Researcher: The target is an NYN domain-containing protein from the Telluria group, possibly just one domain of it, and the binder is a nanobody. Residue numbers simply count along each chain as shown.
Target sequence: MINAYAYVDGSNLDGVSSQIAEAFANFLPTWSISSARLVNEKLPRTADLRDDDLPDWNLGLNFEAERLSPTEFDQLVSFLSRTAAETQREFVIGGYGPTYQLAEDWGFIGTHVESPTLQFLRKLLVG
Starting nanobody: EVQLVESGGGLVQAGGSLRLSCVASGIGSSLNSMAWYRQPPGNERDWVATILRRGIFYADSVKGRFTVSRDNAKNTLYLQMNSLEPEDTATYYCWDLSKRIWGQGTLVTVSS

Folding the sequences together gives this model.
Amino acid sequence: MINAYAYVDGSNLDGVSSQIAEAFANFLPTWSISSARLVNEKLPRTADLRDDDLPDWNLGLNFEAERLSPTEFDQLVSFLSRTAAETQREFVIGGYGPTYQLAEDWGFIGTHVESPTLQFLRKLLVG
Amino acid sequence: EVQLVESGGGLVQAGGSLRLSCVASGIGSSLNSMAWYRQPPGNERDWVATILRRGIFYADSVKGRFTVSRDNAKNTLYLQMNSLEPEDTATYYCWDLSKRIWGQGTLVTVSS
Repeated sequence: MINAYAYVDGSNLDGVSSQIAEAFANFLPTWSISSARLVNEKLPRTADLRDDDLPDWNLGLNFEAERLSPTEFDQLVSFLSRTAAETQREFVIGGYGPTYQLAEDWGFIGTHVESPTLQFLRKLLVG
Repeated sequence: EVQLVESGGGLVQAGGSLRLSCVASGIGSSLNSMAWYRQPPGNERDWVATILRRGIFYADSVKGRFTVSRDNAKNTLYLQMNSLEPEDTATYYCWDLSKRIWGQGTLVTVSS
């Protein structure tokens, strides 16, 4: 069972958060992974944030699946790459390890996606 | 800027062992998310192993024979390759997942 996320990378989303949220909301009905759901959560400030830093913001989708088909994987990556080009933001795909519920980023997706990123992500998500 | 330099490749007989190194240098270098890929002669680069902060992953073809590790004090990523087979012949590259940069490669030739 895959337990994964696809989020915009970084903080300071005030200028683009509505555009990104709308893009994900439009994507979700076209994607066959029924567990996929929009996430739009500003996280609380932590004590280690500097006064001029912004807290993290989870904006994108979470999903659970046994695995993705090659088509489902390609659709997700294509959507993220296109959204990266439109918003000038990068996105991250990651997930949770089998023994701990701590998130770990697996790959970064910009306007262009490098072959090694695709190879590793495909191995994890498609098999 | 960050640079990755591999070393340790060479000619080895089947059944032998080699240890590859990838030294990261430059401002902002880190070993938090690193991988090894290999390019057999006349083929595309194939994934070998990935080491993250929490997880370590291996391609099925190398599992049990190869071990990836890092030494943060030396800013060096390692690939210990045991029980080498002729099919392991390739140029081996390190890859930084977050900065998305390659090293220049080190050639491993495994003779039968």
How does the starting design sit?

Modeller: On a mixed surface. The target offers greasy patches at Trp106, Phe108, Phe120 and Leu124, acidic residues at Glu90, Glu104 and Glu114, and a basic one at Lys123. The nanobody's framework residues Tyr37, Arg45 and Trp47 hold the stretch from the target's Pro116 to Lys123. Its CDR2 lies over Glu104, Phe120 and Leu124, while its CDR3 brings Trp95 to Glu114 and Pro116, Leu97 to Phe120, and Arg100 into salt bridges with Glu90 and Glu114. One caution covers all of this: the structures, and every effect on binding we discuss, come from a structure prediction model, not from a laboratory test.

Researcher: The first candidate joins G55P/I56L/F57I/R100K. What does that combination do to the interaction with the target?

Modeller: In the starting design, binder Phe57 packs against Phe120 and Leu124, Arg100 makes those two salt bridges, Gly55 only grazes Glu104, and Ile56 has no lasting contact. The combination is predicted to loosen the interaction, by a large margin, so the starting design remains the working design. The model finds no placement it trusts, which leaves no new contacts to read. Proline stiffens a backbone and isoleucine lacks phenylalanine's flat ring, so either could hurt, but four substitutions together cannot be separated.

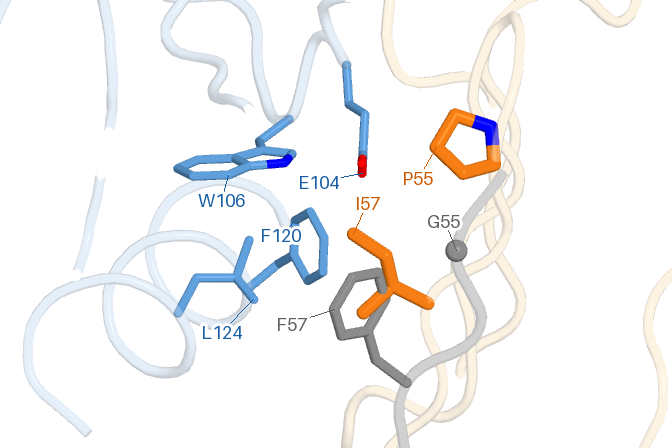
G55P and F57I on the starting design, near target residues Glu104, Trp106, Phe120 and Leu124; old side chains are gray, new ones orange and the target's residues blue. Dashes in these pictures mark polar contacts in a single prediction; only those that persist from model to model count as bonds in the text.

Researcher: Next, R54Y alone. Arg54 packs on the target's Leu102 and Glu104, its side chain hydrogen-bonds to the backbone of Ala103, and its own backbone hydrogen-bonds to Glu104. Does R54Y make the binder–target association less stable?

Modeller: No, the association is predicted to become more stable, and R54Y is carried forward into the working design. Tyr54 gives up the Arg54 contacts and packs on the target's Gly97, Pro98 and Trp106 instead. Elsewhere, binder Asp46 gains a hydrogen bond to Gln119. The likely reason is that an aromatic ring suits the exposed Trp106 surface well enough to repay the lost polar contacts.

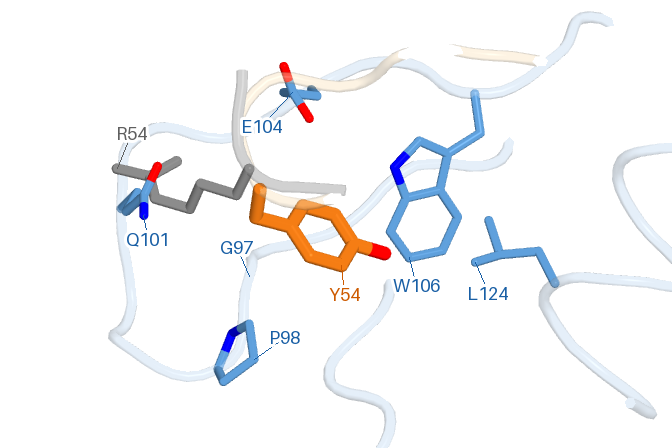
R54Y, with the old binder laid onto the new pose, near target residues Gly97, Pro98, Gln101, Glu104, Trp106 and Leu124.

Researcher: On that design, take T50R/R53S/F57H/L97V. When comparing with the working design, has this version improved predicted binding to the target?

Modeller: First, what is at stake. Thr50 packs on Phe120, Phe57 on Phe120 and Leu124, and Leu97 now on Trp106, while Arg53 packs on Glu104 and hydrogen-bonds to it through its backbone. No, predicted binding has declined, and steeply, so the working design stands. Again the model offers no reliable placement. Arginine at 50 and histidine at 57 both bring polarity to a greasy patch around Phe120, a plausible source of trouble, though the group hides each one's share.

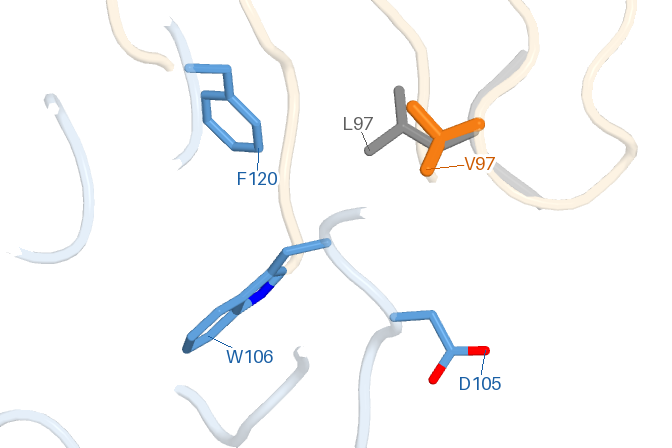
L97V, with the variant laid onto the earlier design's pose, near target residues Asp105, Trp106 and Phe120.

Researcher: Then T50I/L52I/R53L/Y54R. Does this set make the binder a better binder?

Modeller: The working design has Thr50 on Phe120, Leu52 on Trp106 and Phe120, Arg53 on Glu104, and Tyr54 on Gly97, Pro98 and Trp106. The prediction is no, a much worse one, and nothing is carried forward. Yet the contacts look respectable. Ile50 keeps Phe120; Ile52 reaches Glu104, Trp106 and Leu124; Leu53 keeps the backbone hydrogen bond and adds Leu102; Arg54 stays on Trp106 and hydrogen-bonds to the backbone of Met1 and Tyr96. These contacts don't explain so large a drop. Losing the Tyr54 ring may contribute, but that is only a guess.

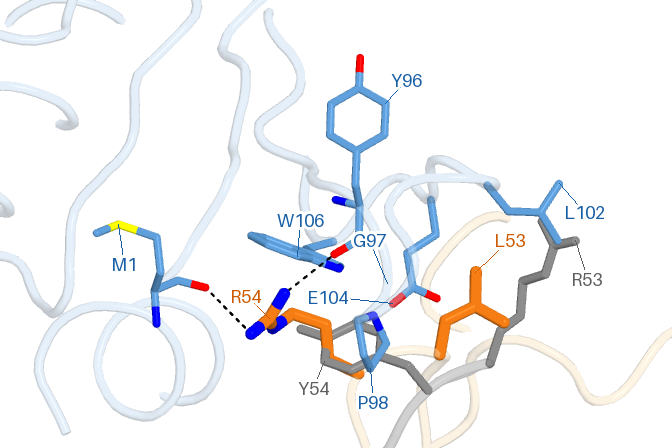
Y54R and R53L, near target residues Met1, Tyr96, Gly97, Pro98, Leu102, Glu104 and Trp106.

Researcher: A single substitution in CDR1: N32D. Asn32 has no steady contact with the target. Does the change make the binder stickier to the target?

Modeller: No, about equally sticky by prediction, so the working design keeps Asn32. Asp32 comes only marginally near Glu104. Both are negative, which is no attraction, but at that distance the charge probably matters little.

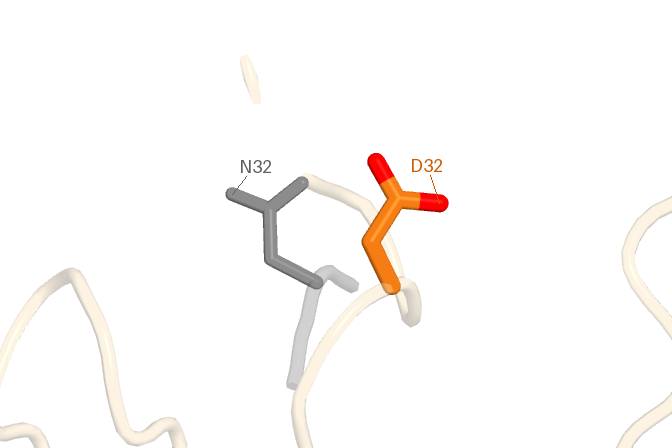
N32D, with no target residue close enough to be drawn.

Researcher: Now R100D in CDR3. Arg100 forms a salt bridge with Glu90 and packs on Phe108. Can you tell me, is this variant predicted to be better, worse, or the same as the working design for binding the target?

Modeller: Worse, and the working design keeps Arg100. Asp100 still packs on Phe108, but it now sets a negative charge close to Glu90, which is negative too. Repulsion in place of a salt bridge is the likely reason. Nearby, binder Leu97 loses its packing on Trp106, while Ser33 gains some on Glu104.

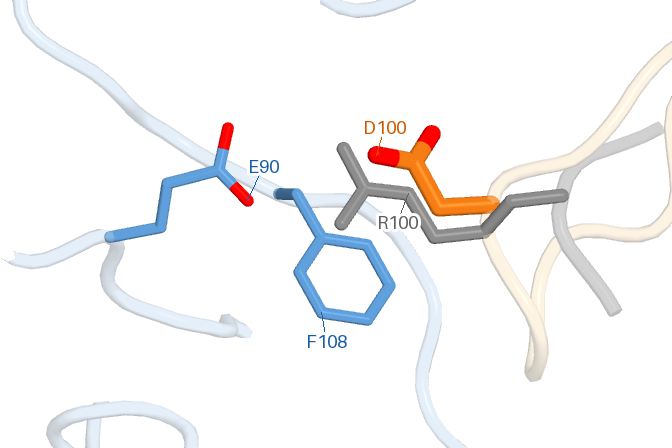
R100D, near target residues Glu90 and Phe108.

Researcher: Four at once: L52N/Y54R/F57N/R100K. What does this do to the interaction with the target?

Modeller: It touches several anchors: Leu52 on Trp106 and Phe120, Tyr54 on Gly97, Pro98 and Trp106, Phe57 on Phe120 and Leu124, and Arg100 at Glu90 and Phe108. The interaction is predicted to loosen greatly, and the working design is unchanged. The model cannot place this candidate with confidence. Two asparagines put polar groups where greasy side chains covered greasy target residues, a likely cost, but no single substitution can be blamed.

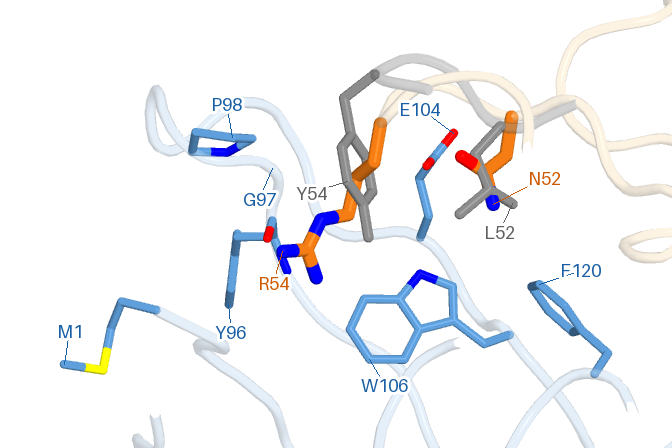
Y54R and L52N, with the variant laid onto the earlier design's pose, near target residues Met1, Tyr96, Gly97, Pro98, Glu104, Trp106 and Phe120.

Researcher: Next, L31T/N32D/Y54K/I56L. Of the four, only Tyr54 has steady target contacts, on Gly97, Pro98 and Trp106. Does the combination make the association less stable?

Modeller: No, it is predicted to become more stable, and all four substitutions join the working design. The pose shifts. Lys54 packs on Tyr100, Leu102 and Glu104, and its backbone hydrogen-bonds to Glu104; the other three new residues still touch nothing steadily. Tyr37 and Arg45 regain hydrogen bonds in the Pro116 to Gln119 stretch, while Ser33 and Asp46 lose theirs to Glu104 and Gln119. A long, positive lysine suits acidic Glu104, so Y54K is the natural suspect, but it was not tested alone.

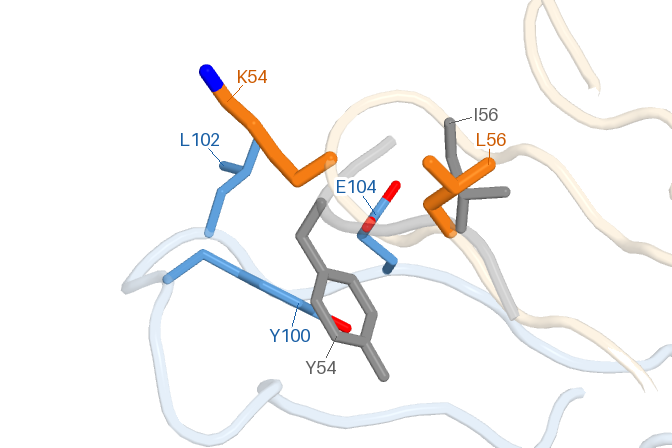
Y54K and I56L, with the old binder laid onto the new pose, near target residues Tyr100, Leu102 and Glu104.

Researcher: On this new working design, L52I. Leu52 now packs on Glu104. Has the L52I version improved predicted binding?

Modeller: No, predicted binding has declined, and by a lot; Leu52 stays. Ile52 touches Glu104 and also Trp106, and Arg53 gains contacts at Ala103 and Glu104. Against that, Lys54 loses its packing on Tyr100, Leu102 and Glu104. Isoleucine is as greasy as leucine but branches differently, so the inference is that shape here affects how the neighbouring lysine settles.

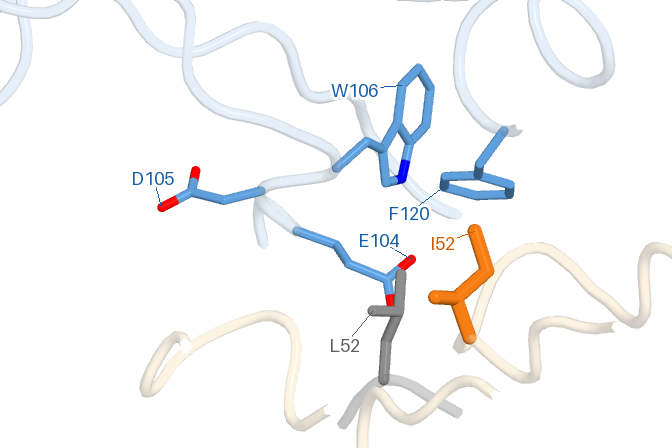
L52I, near target residues Glu104, Asp105, Trp106 and Phe120.

Researcher: And L52W/R53K/F57L/S98G? Does that make it a better binder?

Modeller: Before the change, Leu52 packs on Glu104, the Arg53 backbone hydrogen-bonds to Glu104, Phe57 covers Phe120 and Leu124, and Ser98 packs on Phe108. The prediction is no, a far worse one, so none is kept. Trp52 spreads over Glu104, Phe120 and Leu124, and Leu57 still covers that patch and reaches Lys123. But Lys53 only packs on Glu104, Gly98 touches nothing steadily, and Lys54 loses its backbone hydrogen bond to Glu104 and its packing on Tyr100. The bulk of tryptophan may displace its neighbours, though the set cannot prove it.

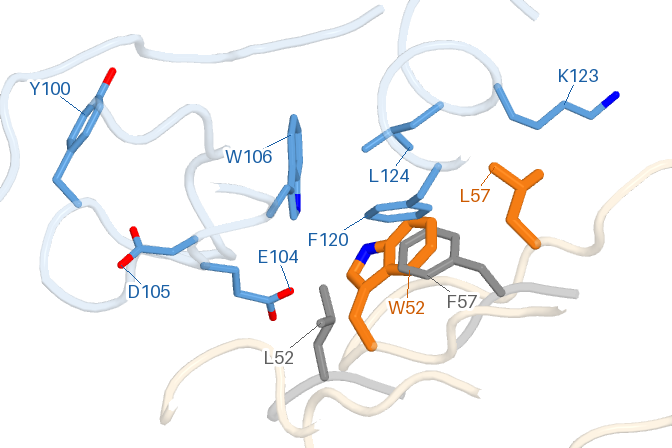
L52W and F57L, near target residues Tyr100, Glu104, Asp105, Trp106, Phe120, Lys123 and Leu124.

Researcher: Another group: G55P/F57N/S98L/R100K. Stickier to the target?

Modeller: In the working design the Gly55 backbone hydrogen-bonds to Glu104, Phe57 packs on Phe120 and Leu124, Ser98 on Phe108, and Arg100 bridges Glu90 and Glu114. The model predicts a much less sticky binder, and the working design holds. It gives no dependable placement to inspect. Asparagine at 57 is a polar swap on a greasy patch and a likely contributor; lysine at 100 keeps the positive charge, so charge alone does not account for the loss.

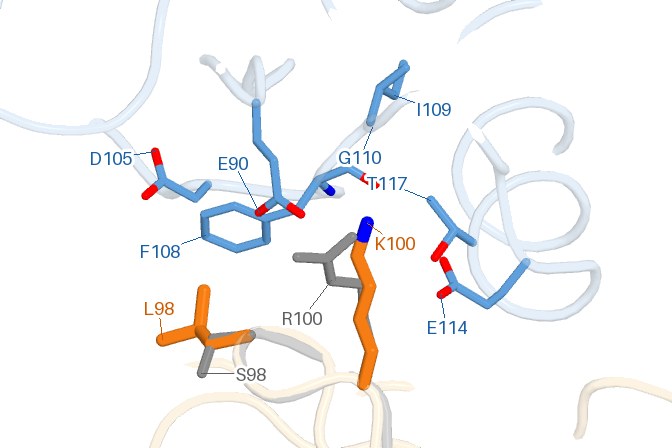
R100K and S98L, with the variant laid onto the earlier design's pose, near target residues Glu90, Asp105, Phe108, Ile109, Gly110, Glu114 and Thr117.

Researcher: Take position 55 by itself: G55L, replacing the glycine whose backbone hydrogen-bonds to Glu104. Is it predicted to be better, worse, or the same as the working design?

Modeller: Much worse, so Gly55 stays. Leu55 packs on Tyr100, but its backbone hydrogen bond to Glu104 disappears, as does the one from Arg53. Leu52 moves its packing from Glu104 to Phe120, and Lys54 loses Tyr100. Glycine has no side chain, so the added bulk probably pushes this part of CDR2 out of place.

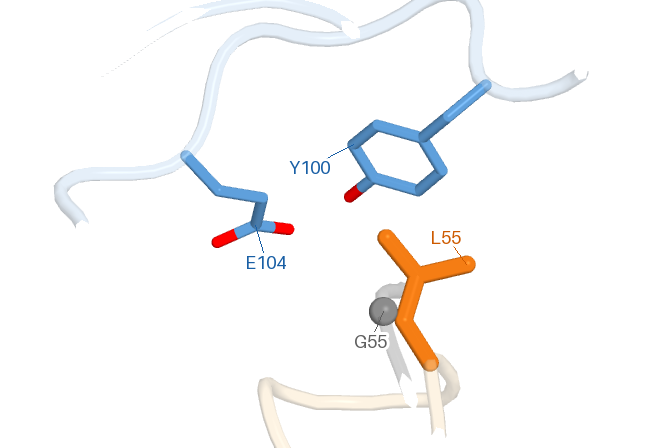
G55L, near target residues Tyr100 and Glu104.

Researcher: Then R53Y/G55I/F57I/L97F. What does it do to the interaction?

Modeller: Arg53 and Gly55 each give a backbone hydrogen bond to Glu104, Phe57 packs on Phe120 and Leu124, and Leu97 on Phe120. The interaction is predicted to loosen severely, and nothing carries forward. There is no trustworthy placement to compare. Isoleucine at 55 again adds bulk where glycine has none, which may matter, but three other substitutions came with it.

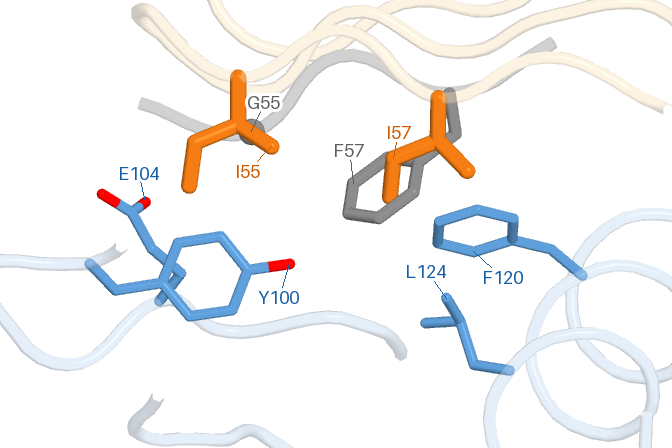
F57I and G55I, near target residues Tyr100, Glu104, Phe120 and Leu124.

Researcher: Back to position 52, with L52R. Leu52 packs on Glu104, so a positive charge sounds reasonable. Is the association less stable?

Modeller: Yes, far less stable by prediction, and Leu52 is retained. The model no longer settles on a clear placement. Any attraction to Glu104 evidently does not compensate; a long, charged side chain is probably a poor substitute for a compact greasy one here.

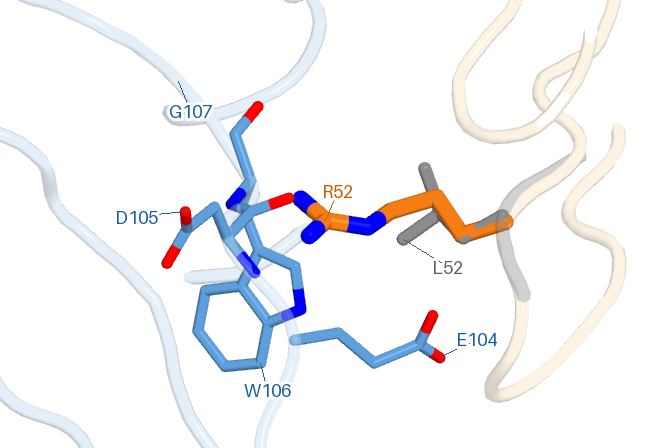
L52R, with the variant laid onto the earlier design's pose, near target residues Glu104, Asp105, Trp106 and Gly107.

Researcher: L52F stays greasy and adds a ring. Does it improve predicted binding over the working design?

Modeller: No, predicted binding has declined, plainly though less drastically than with L52R. Leu52 remains. Phe52 packs on Glu104, Trp106 and Phe120, more than leucine reaches, but the Arg53 backbone hydrogen bond to Glu104 goes, and Lys54 loses its packing on Tyr100 and Glu104. The larger ring probably gains its contacts at its neighbours' expense.

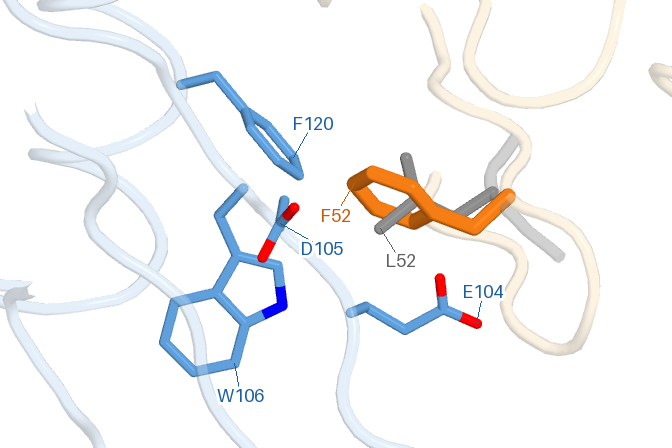
L52F, near target residues Glu104, Asp105, Trp106 and Phe120.

Researcher: And the small option, L52A? Does trimming that packing on Glu104 make a better binder?

Modeller: No, a much worse one by prediction, so Leu52 stays once more. Ala52 scarcely reaches Glu104, Lys54 loses its packing on Leu102 and Glu104, and the Gly55 backbone hydrogen bond to Glu104 is gone. Alanine is probably too small to fill the space and support its neighbours.

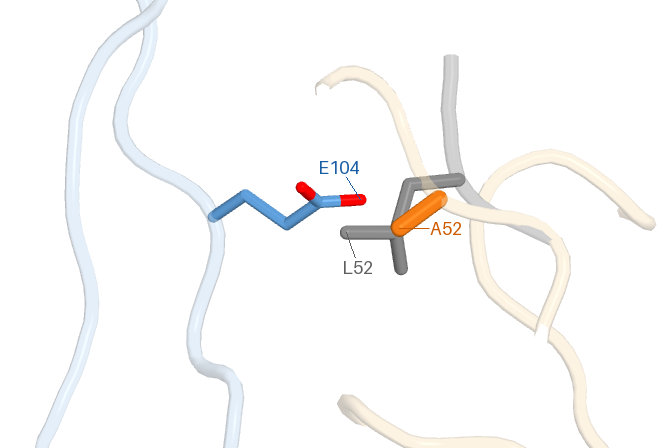
L52A, with the old binder laid onto the new pose, near target residue Glu104.

Researcher: That closes the series. Which design stands as the overall best?

Modeller: The one carrying L31T/N32D/R54K/I56L relative to the start, with position 54 having passed through tyrosine. It is predicted to bind far better than the starting design, and its modelled interface is confident.
Best design: EVQLVESGGGLVQAGGSLRLSCVASGIGSSTDSMAWYRQPPGNERDWVATILRKGLFYADSVKGRFTVSRDNAKNTLYLQMNSLEPEDTATYYCWDLSKRIWGQGTLVTVSS

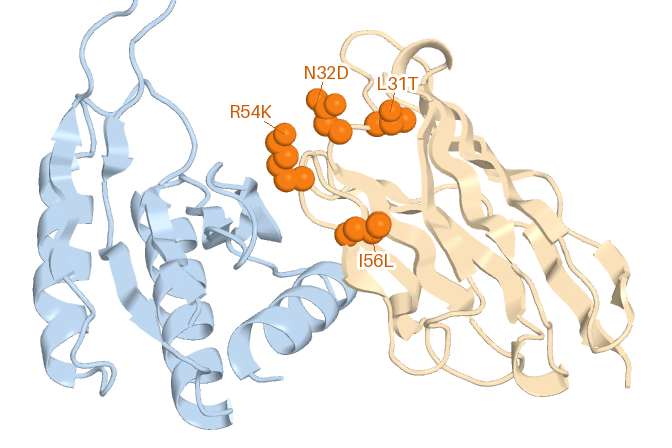
The whole final complex, with the target pale blue, the binder pale orange, and the side chains that differ from the start as orange spheres.

Researcher: What does this target want from a binder, then?

Modeller: At binder position 52, the predictions favor leucine. Isoleucine, phenylalanine, alanine and arginine each lose on their own, and extra contacts do not rescue the first two. At 55 they favor glycine: leucine alone is costly, and proline and isoleucine appear only in losing groups. At 54, tyrosine beats arginine directly, and lysine arrives with the further gain, though three other substitutions share that credit.

At 100, they favor a positive side chain facing Glu90 and Glu114. Aspartate alone is worse; lysine appears only in losing groups, so arginine is the safer choice but not a proven necessity. At 57, phenylalanine covers Phe120 and Leu124, and every group replacing it loses, without isolating its role. The same doubt applies to Thr50, Arg53, Leu97 and Ser98. Tyr37, Arg45, Trp47, Trp95 and Trp102 also line the modelled interface, but were never varied.

So the predictions favor keeping a greasy patch over Phe120 and Leu124, positive charge near the acidic residues, and a compact CDR2 whose backbone can reach Glu104. They advise against bulk at 55, negative charge at 100, and judging a substitution by its own new contacts while ignoring what its neighbours lose.